# Side-chain swaps in a minibinder against very short patch repair endonuclease

The site on the gammaproteobacterial very short patch repair endonuclease posed a mixed chemical problem: aromatic rings lay among basic side chains and exposed loop backbone. A 75-residue helical minibinder had to cover the nonpolar surface without stranding the polar groups beside it.

Target sequence: MADNHNSETRSRNMRAIKSSDTSIEKKVEKIIQGLGVSYRKQVADLPGKPDFVIDEYKAILFVHGCFWHGHKCYMFNPPATRREFWLKKIKYNINRDNAVINTLLDLDWKILIIWGCSLNGKYKLSDRDLSERIEEWLCEDYLCVEIDYKGIHQVYF

Starting binder sequence: MNLEELREEAKELFKDFYRRRDDDDRKEFFQETMDKVYKKLEKFGFDDEEIFDIVKEIMDEALEEYEEEEEEKRR

Predicted structure:
Amino acid sequence: MADNHNSETRSRNMRAIKSSDTSIEKKVEKIIQGLGVSYRKQVADLPGKPDFVIDEYKAILFVHGCFWHGHKCYMFNPPATRREFWLKKIKYNINRDNAVINTLLDLDWKILIIWGCSLNGKYKLSDRDLSERIEEWLCEDYLCVEIDYKGIHQVYF
Amino acid sequence: MNLEELREEAKELFKDFYRRRDDDDRKEFFQETMDKVYKKLEKFGFDDEEIFDIVKEIMDEALEEYEEEEEEKRR
């Protein structure tokens, strides 16, 4: 069995992996641009490296793939191969996400979580619906909300 | 097989999944797809941590290409 055993070769192979914005992040960015608000992307100096920050509203948007972030919807289907490992990784992501959200709320940020099931798949929301829900959140005093295929919902901690 | 060819094969497998994700057998097909991709990546020498990151990137690329192809069909 020939493979890449040394650390340098393995690191080189990993660096060949594409690092562009995800498909669902690109879709959300297009919608935010349509709203005409100023925003920052991939903000590394904040907890959780938020996908988008709208400073005018002190608002943070996270764009989460349902599988990767453990959203309990029809898209959540952990693989059977190495299932214990995959569930452990997803559980770690859920715990990190919750900790990040709590930290940002303590810093008086308002937060929107947009789930992948609202952005792609059978029950995705239209771009118009997404735009209206995001604008609604920006203009209201709701501190933490999520958008999934069922629409917009307040998140209570 | 080299890394680029491996990535392209895995991407095409996930695009096939996206074409069928609304079928009744979508969950079983995803499991079959993931098993195939996992075996290819393990054979190449990647460990579970590396496979998790690689699959995440490849699935996103596959979704983007699938959606682009679907948009072109509507023209």
């Amino acid at each position: 069995m020939a493979d890449n055993h040394n650390s340098e070769t393995r690191s080189r192979n990993m660096r060949a992996i594409k690092s562009s914005d995800t498909s669902i992040e690109k879709k959300v960015e297009k919608i935010i641009q349509g709203l005409g608000v100023s925003y920052r992307k991939q903000v590394a100096d904040l907890p959780g490296k938020p996908d988008f920050v709208i400073d005018e509203y002190k608002a943070i948007l996270f764009v989460h793939g349902c599988f990767w972030h453990g959203h309990k919807c029809y898209m959540f289907n952990p693989p059977a191969t190495r299932r214990e490992f995959w569930l452990k990784k997803i559980k770690y992501n859920i715990n990190r996400d919750n900790a990040v959200i709590n930290t940002l709320l303590d810093l008086d940020w308002k937060i929107l979580i947009i789930w992948g099931c609202s952005l792609n798949g059978k029950y995705k929301l239209s771009d118009r619906d997404l735009s209206e829900r995001i604008e609604e959140w920006l203009c209201e005093d709701y501190l933490c909300v999520e958008i999934d295929y069922k629409g917009i919902h307040q998140v209570y901690f | 097989m080299n890394l680029e060819e491996l990535r392209e094969e895995a991407k095409e497998l996930f695009k096939d999944f996206y074409r069928r994700r609304d079928d009744d057998d979508r969950k079983e097909f995803f499991q079959e797809t993931m098993d195939k991709v996992y075996k290819k990546l393990e054979k190449f020498g990647f460990d579970d941590e590396e496979i998790f990151d690689i699959v995440k990137e490849i699935m996103d690329e596959a979704l983007e290409e699938y959606e682009e192809e679907e948009e072109e069909k509507r023209r």

All structures and changes in binding were computed by a model, not measured. Each variant was built on the current lead, initially the starting design, and all swaps refer to the binder.

## The third helix and connecting loops

The combination of p.Gly45Ser, p.Asp48Pro and p.Asp60Ile was computed to be neutral and was not kept. Loop residue 45 grazed target His5 instead of Arg10. In helix 3, Pro48 stayed against target Phe85 but lost the salt bridge to Arg82, while Ile60 stayed against target Thr22 but lost a hydrogen bond to the Ser23 backbone. The binder shifted, and new contacts elsewhere may have compensated.

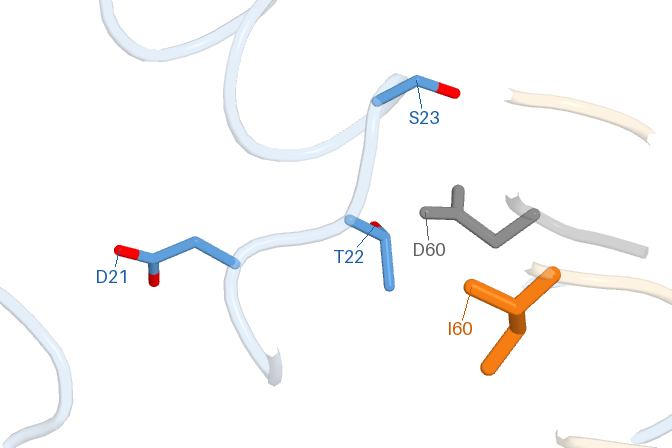
The p.Asp60Ile swap, with the old side chain gray, the new one orange, and target Asp21, Thr22 and Ser23 blue. Throughout, dashed lines are the polar contacts of just the one model drawn; only those that persist from model to model count as bonds in the text.

Two helix 3 swaps, p.Phe52Tyr and p.Glu67Phe, were computed to be favorable and gave a new lead. Tyr52 retained the ring's contacts with target Trp68, Phe85, Trp86 and Lys89 and added a hydrogen bond to Asn93. Binder residue 67 exchanged a hydrogen bond to target Ser23 for packing across target Ser23, Ile24, Lys27 and Asn120. Either the added hydroxyl or the broader packing could have contributed.

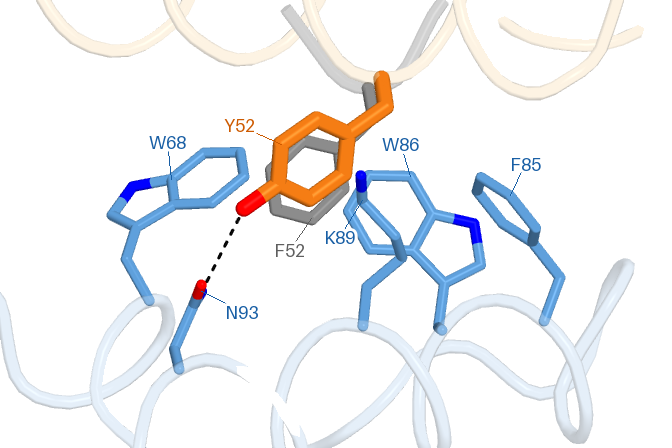
The p.Phe52Tyr swap among target Trp68, Phe85, Trp86, Lys89 and Asn93.

In the loops, p.Arg21Gln with p.Phe46Tyr was computed to be favorable, and both were carried forward. Gln21 kept the hydrogen bond to target Asn120 but left Met75. Phe46 had grazed target Arg10, whereas Tyr46 had no consistent partner. These contacts did not explain the gain, although binder Arg26 acquired a hydrogen bond to the target Tyr74 backbone.

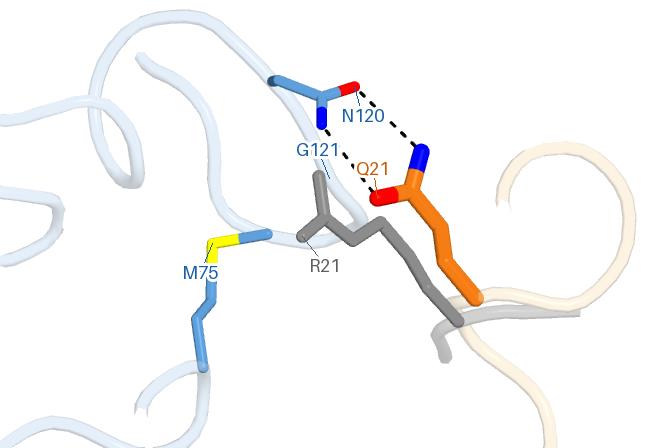
The p.Arg21Gln swap near target Met75, Asn120 and Gly121.

A neutral result was computed for p.Glu49Asp with p.Lys56Arg, leaving the current lead in place. Both helix 3 swaps conserved charge. The shorter Asp49 kept the salt bridge to target Lys89 but no longer reached Phe85, and Arg56 lay against target Trp68 as lysine had. Preserving these pairings may have been sufficient.

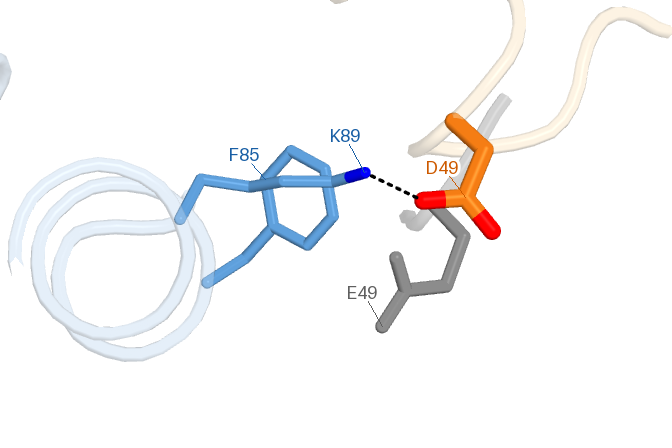
The p.Glu49Asp swap beside target Phe85 and Lys89.

## The second helix and its neighbors

Together, p.Arg26Phe, p.Tyr38Asp and p.Lys56Leu were computed to be unfavorable and were dropped. Phe26 replaced a hydrogen bond to the target Tyr74 backbone with packing, Leu56 remained on target Trp68, and the binder moved. In helix 2, Asp38 gained a salt bridge to target Arg82 but lost the ring's contact with Trp86. An ion pair may have been a poor substitute for aromatic packing, though this swap was not isolated.

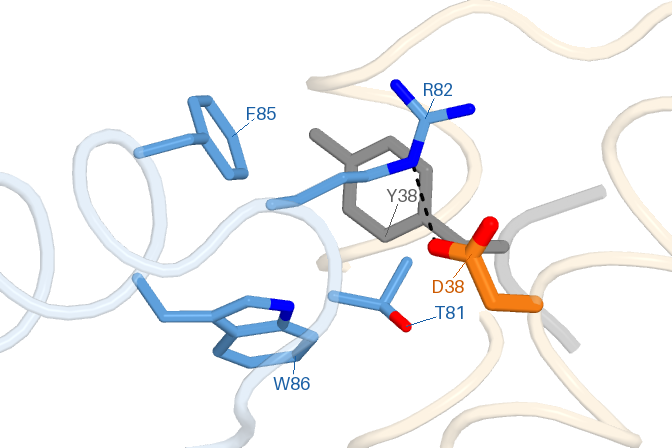
The p.Tyr38Asp swap with target Thr81, Arg82, Phe85 and Trp86.

The variant carrying p.Gln21Asn and p.Gln31Met was computed to be neutral and was set aside. Loop residue 21 moved its hydrogen bonding from target Asn120 to the Lys122 backbone. Gln31 had bonded to target Asn77 and the backbone of Pro78 and Ala80, whereas nonpolar Met31 only rested against Asn77. New packing elsewhere, including binder Phe17 on target Phe76, may have offset that loss.

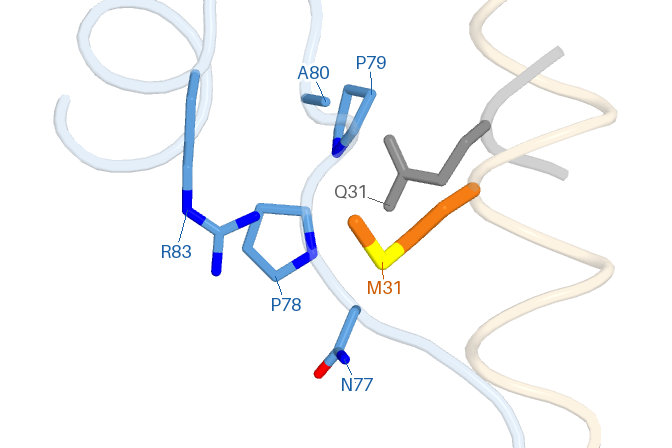
The p.Gln31Met swap along target Asn77, Pro78, Pro79 and Ala80.

Combining p.Phe30His, p.Asp48Phe and p.Leu63Phe was computed to be strongly unfavorable, so the current lead stood. His30 bonded to the target Asn77 backbone but lost the packing against target Phe67. Phe48 traded its predecessor's salt bridge to target Arg82 for wider packing that included Trp86 and Lys89, and Phe63 made firmer contact with target Ile24 and Asn120. The binder shifted, perhaps to accommodate the bulk. The lost bridge alone seemed an insufficient explanation, since the Pro48 variant had also lacked it.

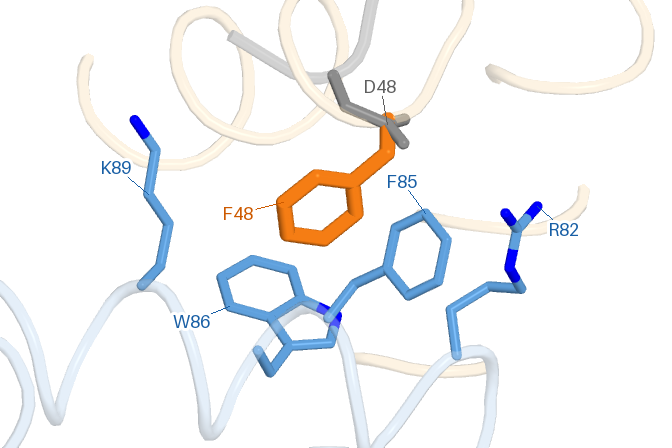
The p.Asp48Phe swap near target Arg82, Phe85, Trp86 and Lys89.

## Contacts spanning the second and third helices

For p.Lys27Asn with p.Phe67Tyr, the computed effect was strongly unfavorable, and neither was kept. Binder Lys27 had packed against target Asn77 and bonded to it through its own backbone, but Asn27 scarcely reached it. Tyr67 retained target Asn120 while losing target Ser23, Ile24 and Lys27 as the binder moved. The shorter chain at 27 or the hydroxyl at 67 may have disturbed the fit.

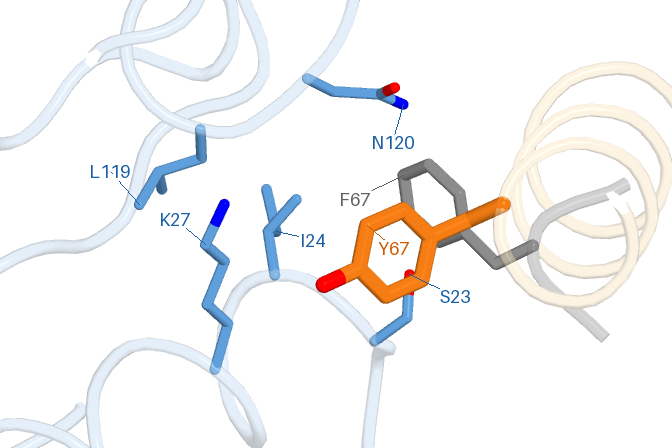
The p.Phe67Tyr swap with target Ser23, Ile24, Lys27 and Asn120.

The swaps p.Arg26Val, p.Val55Ile and p.Glu57Gln were computed to be favorable, and this variant became the current lead. Val26 gave up the bond to the target Tyr74 backbone and nestled against Tyr74 and Met75, while binder Phe17 gained target Met75 and Phe76. Ile55 still met target Trp68 and Trp86, and Gln57 still met target Ile17. Better nonpolar coverage, an extra carbon by the tryptophans or removal of a charge beside Ile17 could each have helped.

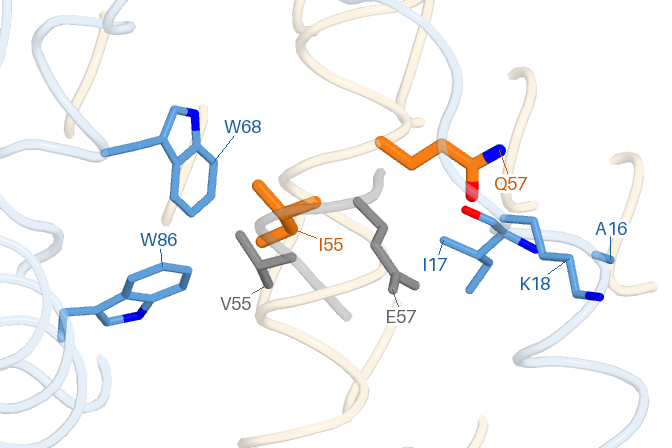
The p.Val55Ile and p.Glu57Gln swaps with target Ile17, Trp68 and Trp86.

Pairing p.Asp24Leu with p.Leu63Ile was computed to be unfavorable, and the pair was discarded. Loop residue 24 lost its faint contact with target Lys122. Ile63 settled on target Asn120, where leucine had brushed Ser23, Ile24 and Asn120. These small changes explained little, but binder Phe17 and Gln21 both lost target Met75, suggesting an indirect cost.

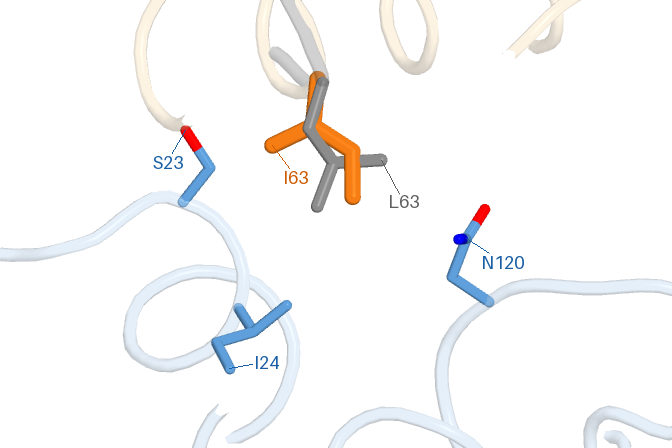
The p.Leu63Ile swap beside target Ser23, Ile24 and Asn120.

With p.Lys56Tyr and p.Glu64Gln, the computed effect was neutral and the current lead was retained. Tyr56 took over lysine's packing on target Trp68. Gln64 stayed against target Ser23 but lost the salt bridge to Lys26, suggesting that this ion pair was dispensable, at least alongside Tyr56.

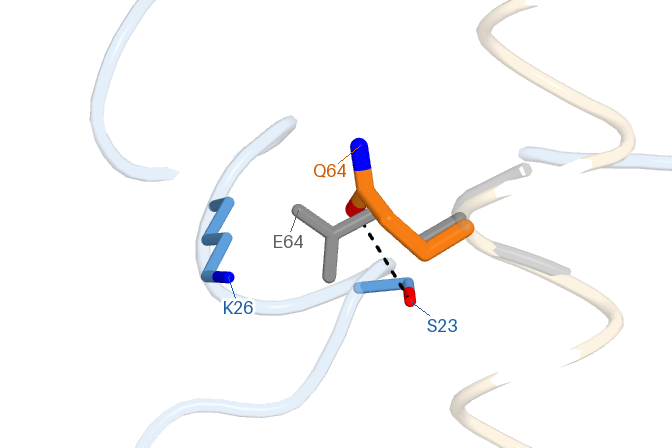
The p.Glu64Gln swap near target Ser23 and Lys26.

An unfavorable result was computed for p.Arg7Gln, p.Lys27Arg and p.Met59Val, which were not adopted. Residue 7 in helix 1 remained marginal to the interface. Binder Lys27 had stretched along target Tyr74 through Asn77, whereas Arg27 bonded to the Tyr74 backbone and packed only against Asn77. The shorter Val59 kept target Trp68 but lost Phe76. Thinner coverage of this target loop was a plausible cause.

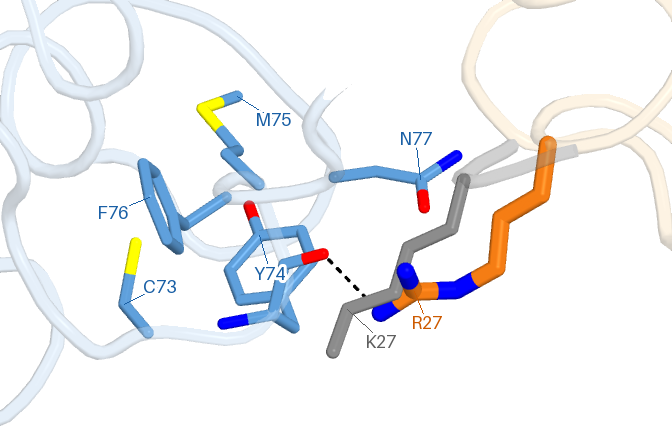
The p.Lys27Arg swap along target Tyr74, Met75, Phe76 and Asn77.

The pair p.Tyr46Gln and p.Asp60Asn was computed to be strongly unfavorable and was dropped. Residue 46 lost target His5, and binder Glu50 lost its salt bridge to target Arg10. Asp60 had touched target Thr22 and bonded to the Ser23 backbone and side chain, while Asn60 only grazed Asp21. A carboxylate suits those donors, but the earlier Ile60 variant had been neutral, so its loss did not clearly explain the penalty.

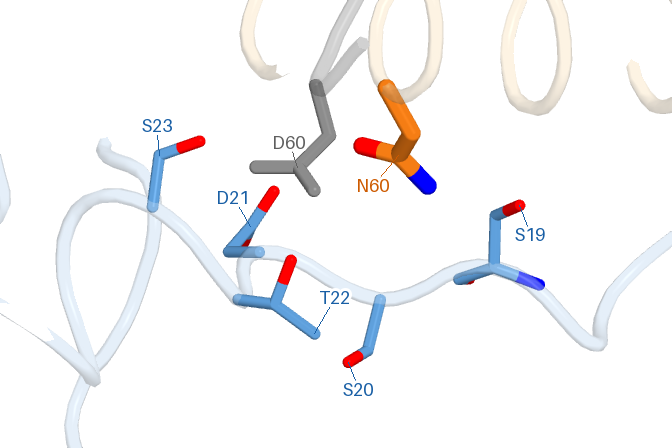
The p.Asp60Asn swap beside target Asp21, Thr22 and Ser23.

## Around the target's prolines and tryptophans

Introducing p.Gln31Asp and p.Ile55Trp was computed to be strongly unfavorable, leaving the current lead unchanged. Asp31 bonded to the backbone of target Ala80 instead of Pro78 and lost Pro79. Despite its size, Trp55 only brushed target Trp68, where isoleucine had engaged both Trp68 and Trp86. The indole may not have fitted, and a charge at 31 may have added a desolvation cost.

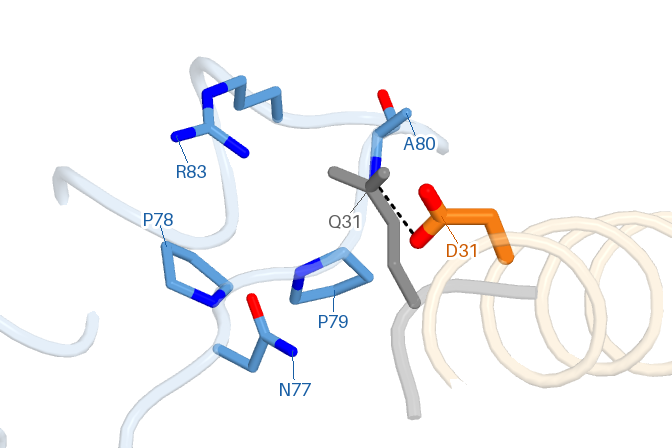
The p.Gln31Asp swap with target Pro78, Pro79 and Ala80.

Removing two hydroxyls through p.Tyr38Phe and p.Tyr46Phe was computed to be neutral, and the tyrosines stayed. Phe38 preserved the contacts with target Thr81, Arg82 and Trp86, suggesting that the ring mattered more than its hydroxyl. Loop residue 46 left target His5 and skimmed Arg10.

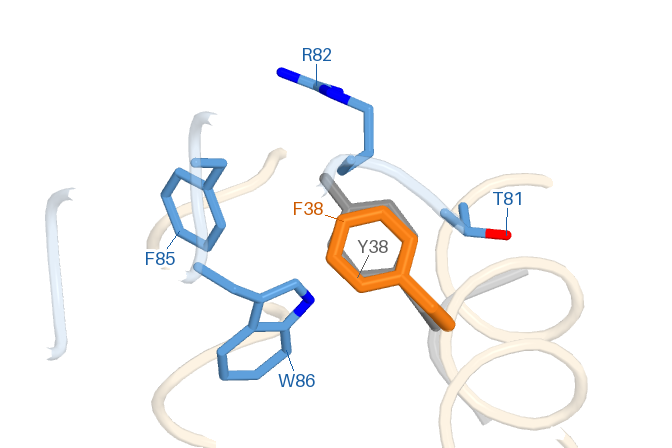
The p.Tyr38Phe swap against target Thr81, Arg82 and Trp86.

The variant with p.Met34Phe and p.Met59Gln was computed to be unfavorable and was not kept. Phe34 in helix 2 met target Phe67, Pro79 and Trp86, as methionine had. Gln59 replaced packing on target Trp68 and Phe76 with a hydrogen bond to Trp68. As in the Val59 variant, lost nonpolar reach may have mattered, although crowding by Phe34 could not be excluded.

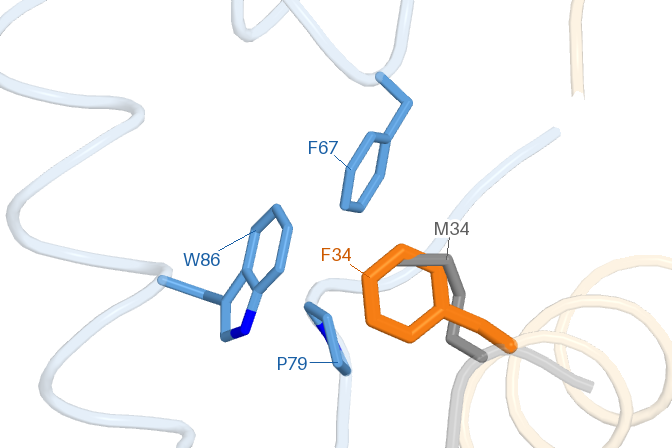
The p.Met34Phe swap among target Phe67, Pro79 and Trp86.

## The whole interface

The best design carried p.Arg21Gln, p.Arg26Val, p.Phe46Tyr, p.Phe52Tyr, p.Val55Ile, p.Glu57Gln and p.Glu67Phe. It was computed to be far more favorable than the start, with a confidently predicted interface.

Final binder sequence: MNLEELREEAKELFKDFYRRQDDDDVKEFFQETMDKVYKKLEKFGYDDEEIYDIIKQIMDEALEEYFEEEEEKRR

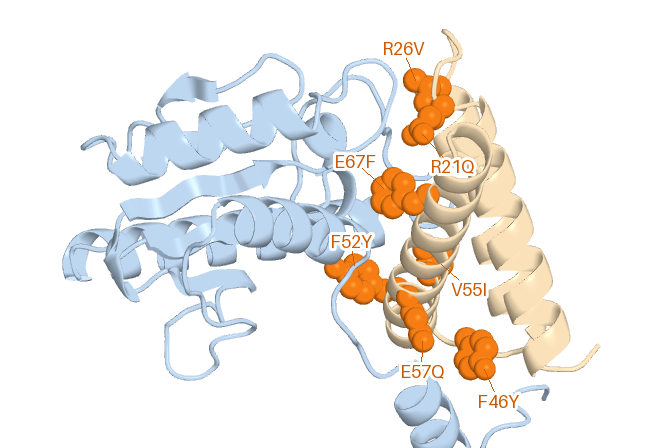
The final complex, with the target pale blue, the binder pale orange and side chains that differ from the start as orange spheres.

Because swaps always came in groups, preferences at single positions remained inferences. The predictions favored a nonpolar core over target Trp68 and Trp86, formed by a ring at binder position 38, methionines at 34 and 59, isoleucine at 55 and a Tyr52 that also reached target Asn93. On the flanks, they favored binder Phe17, Val26, Lys27 and Phe30 covering target Tyr74 through Asn77, and binder Phe67 against target Ser23 and Ile24. Binder Asp60 supplied hydrogen bonds to target Ser23, and acids at binder positions 47 to 50 faced target Arg10, Arg82 and Lys89.

Binder positions 49, 56 and 64 tolerated some change. The predictions disfavored variants that put large rings at 48 or 55, removed the ring at 38, shortened or polarized 59, or replaced binder Lys27, Leu63 or Phe67, as well as the pairing of Gln46 with Asn60. Overall, they favored keeping well-fitted packing over exchanging it for a new hydrogen bond or salt bridge.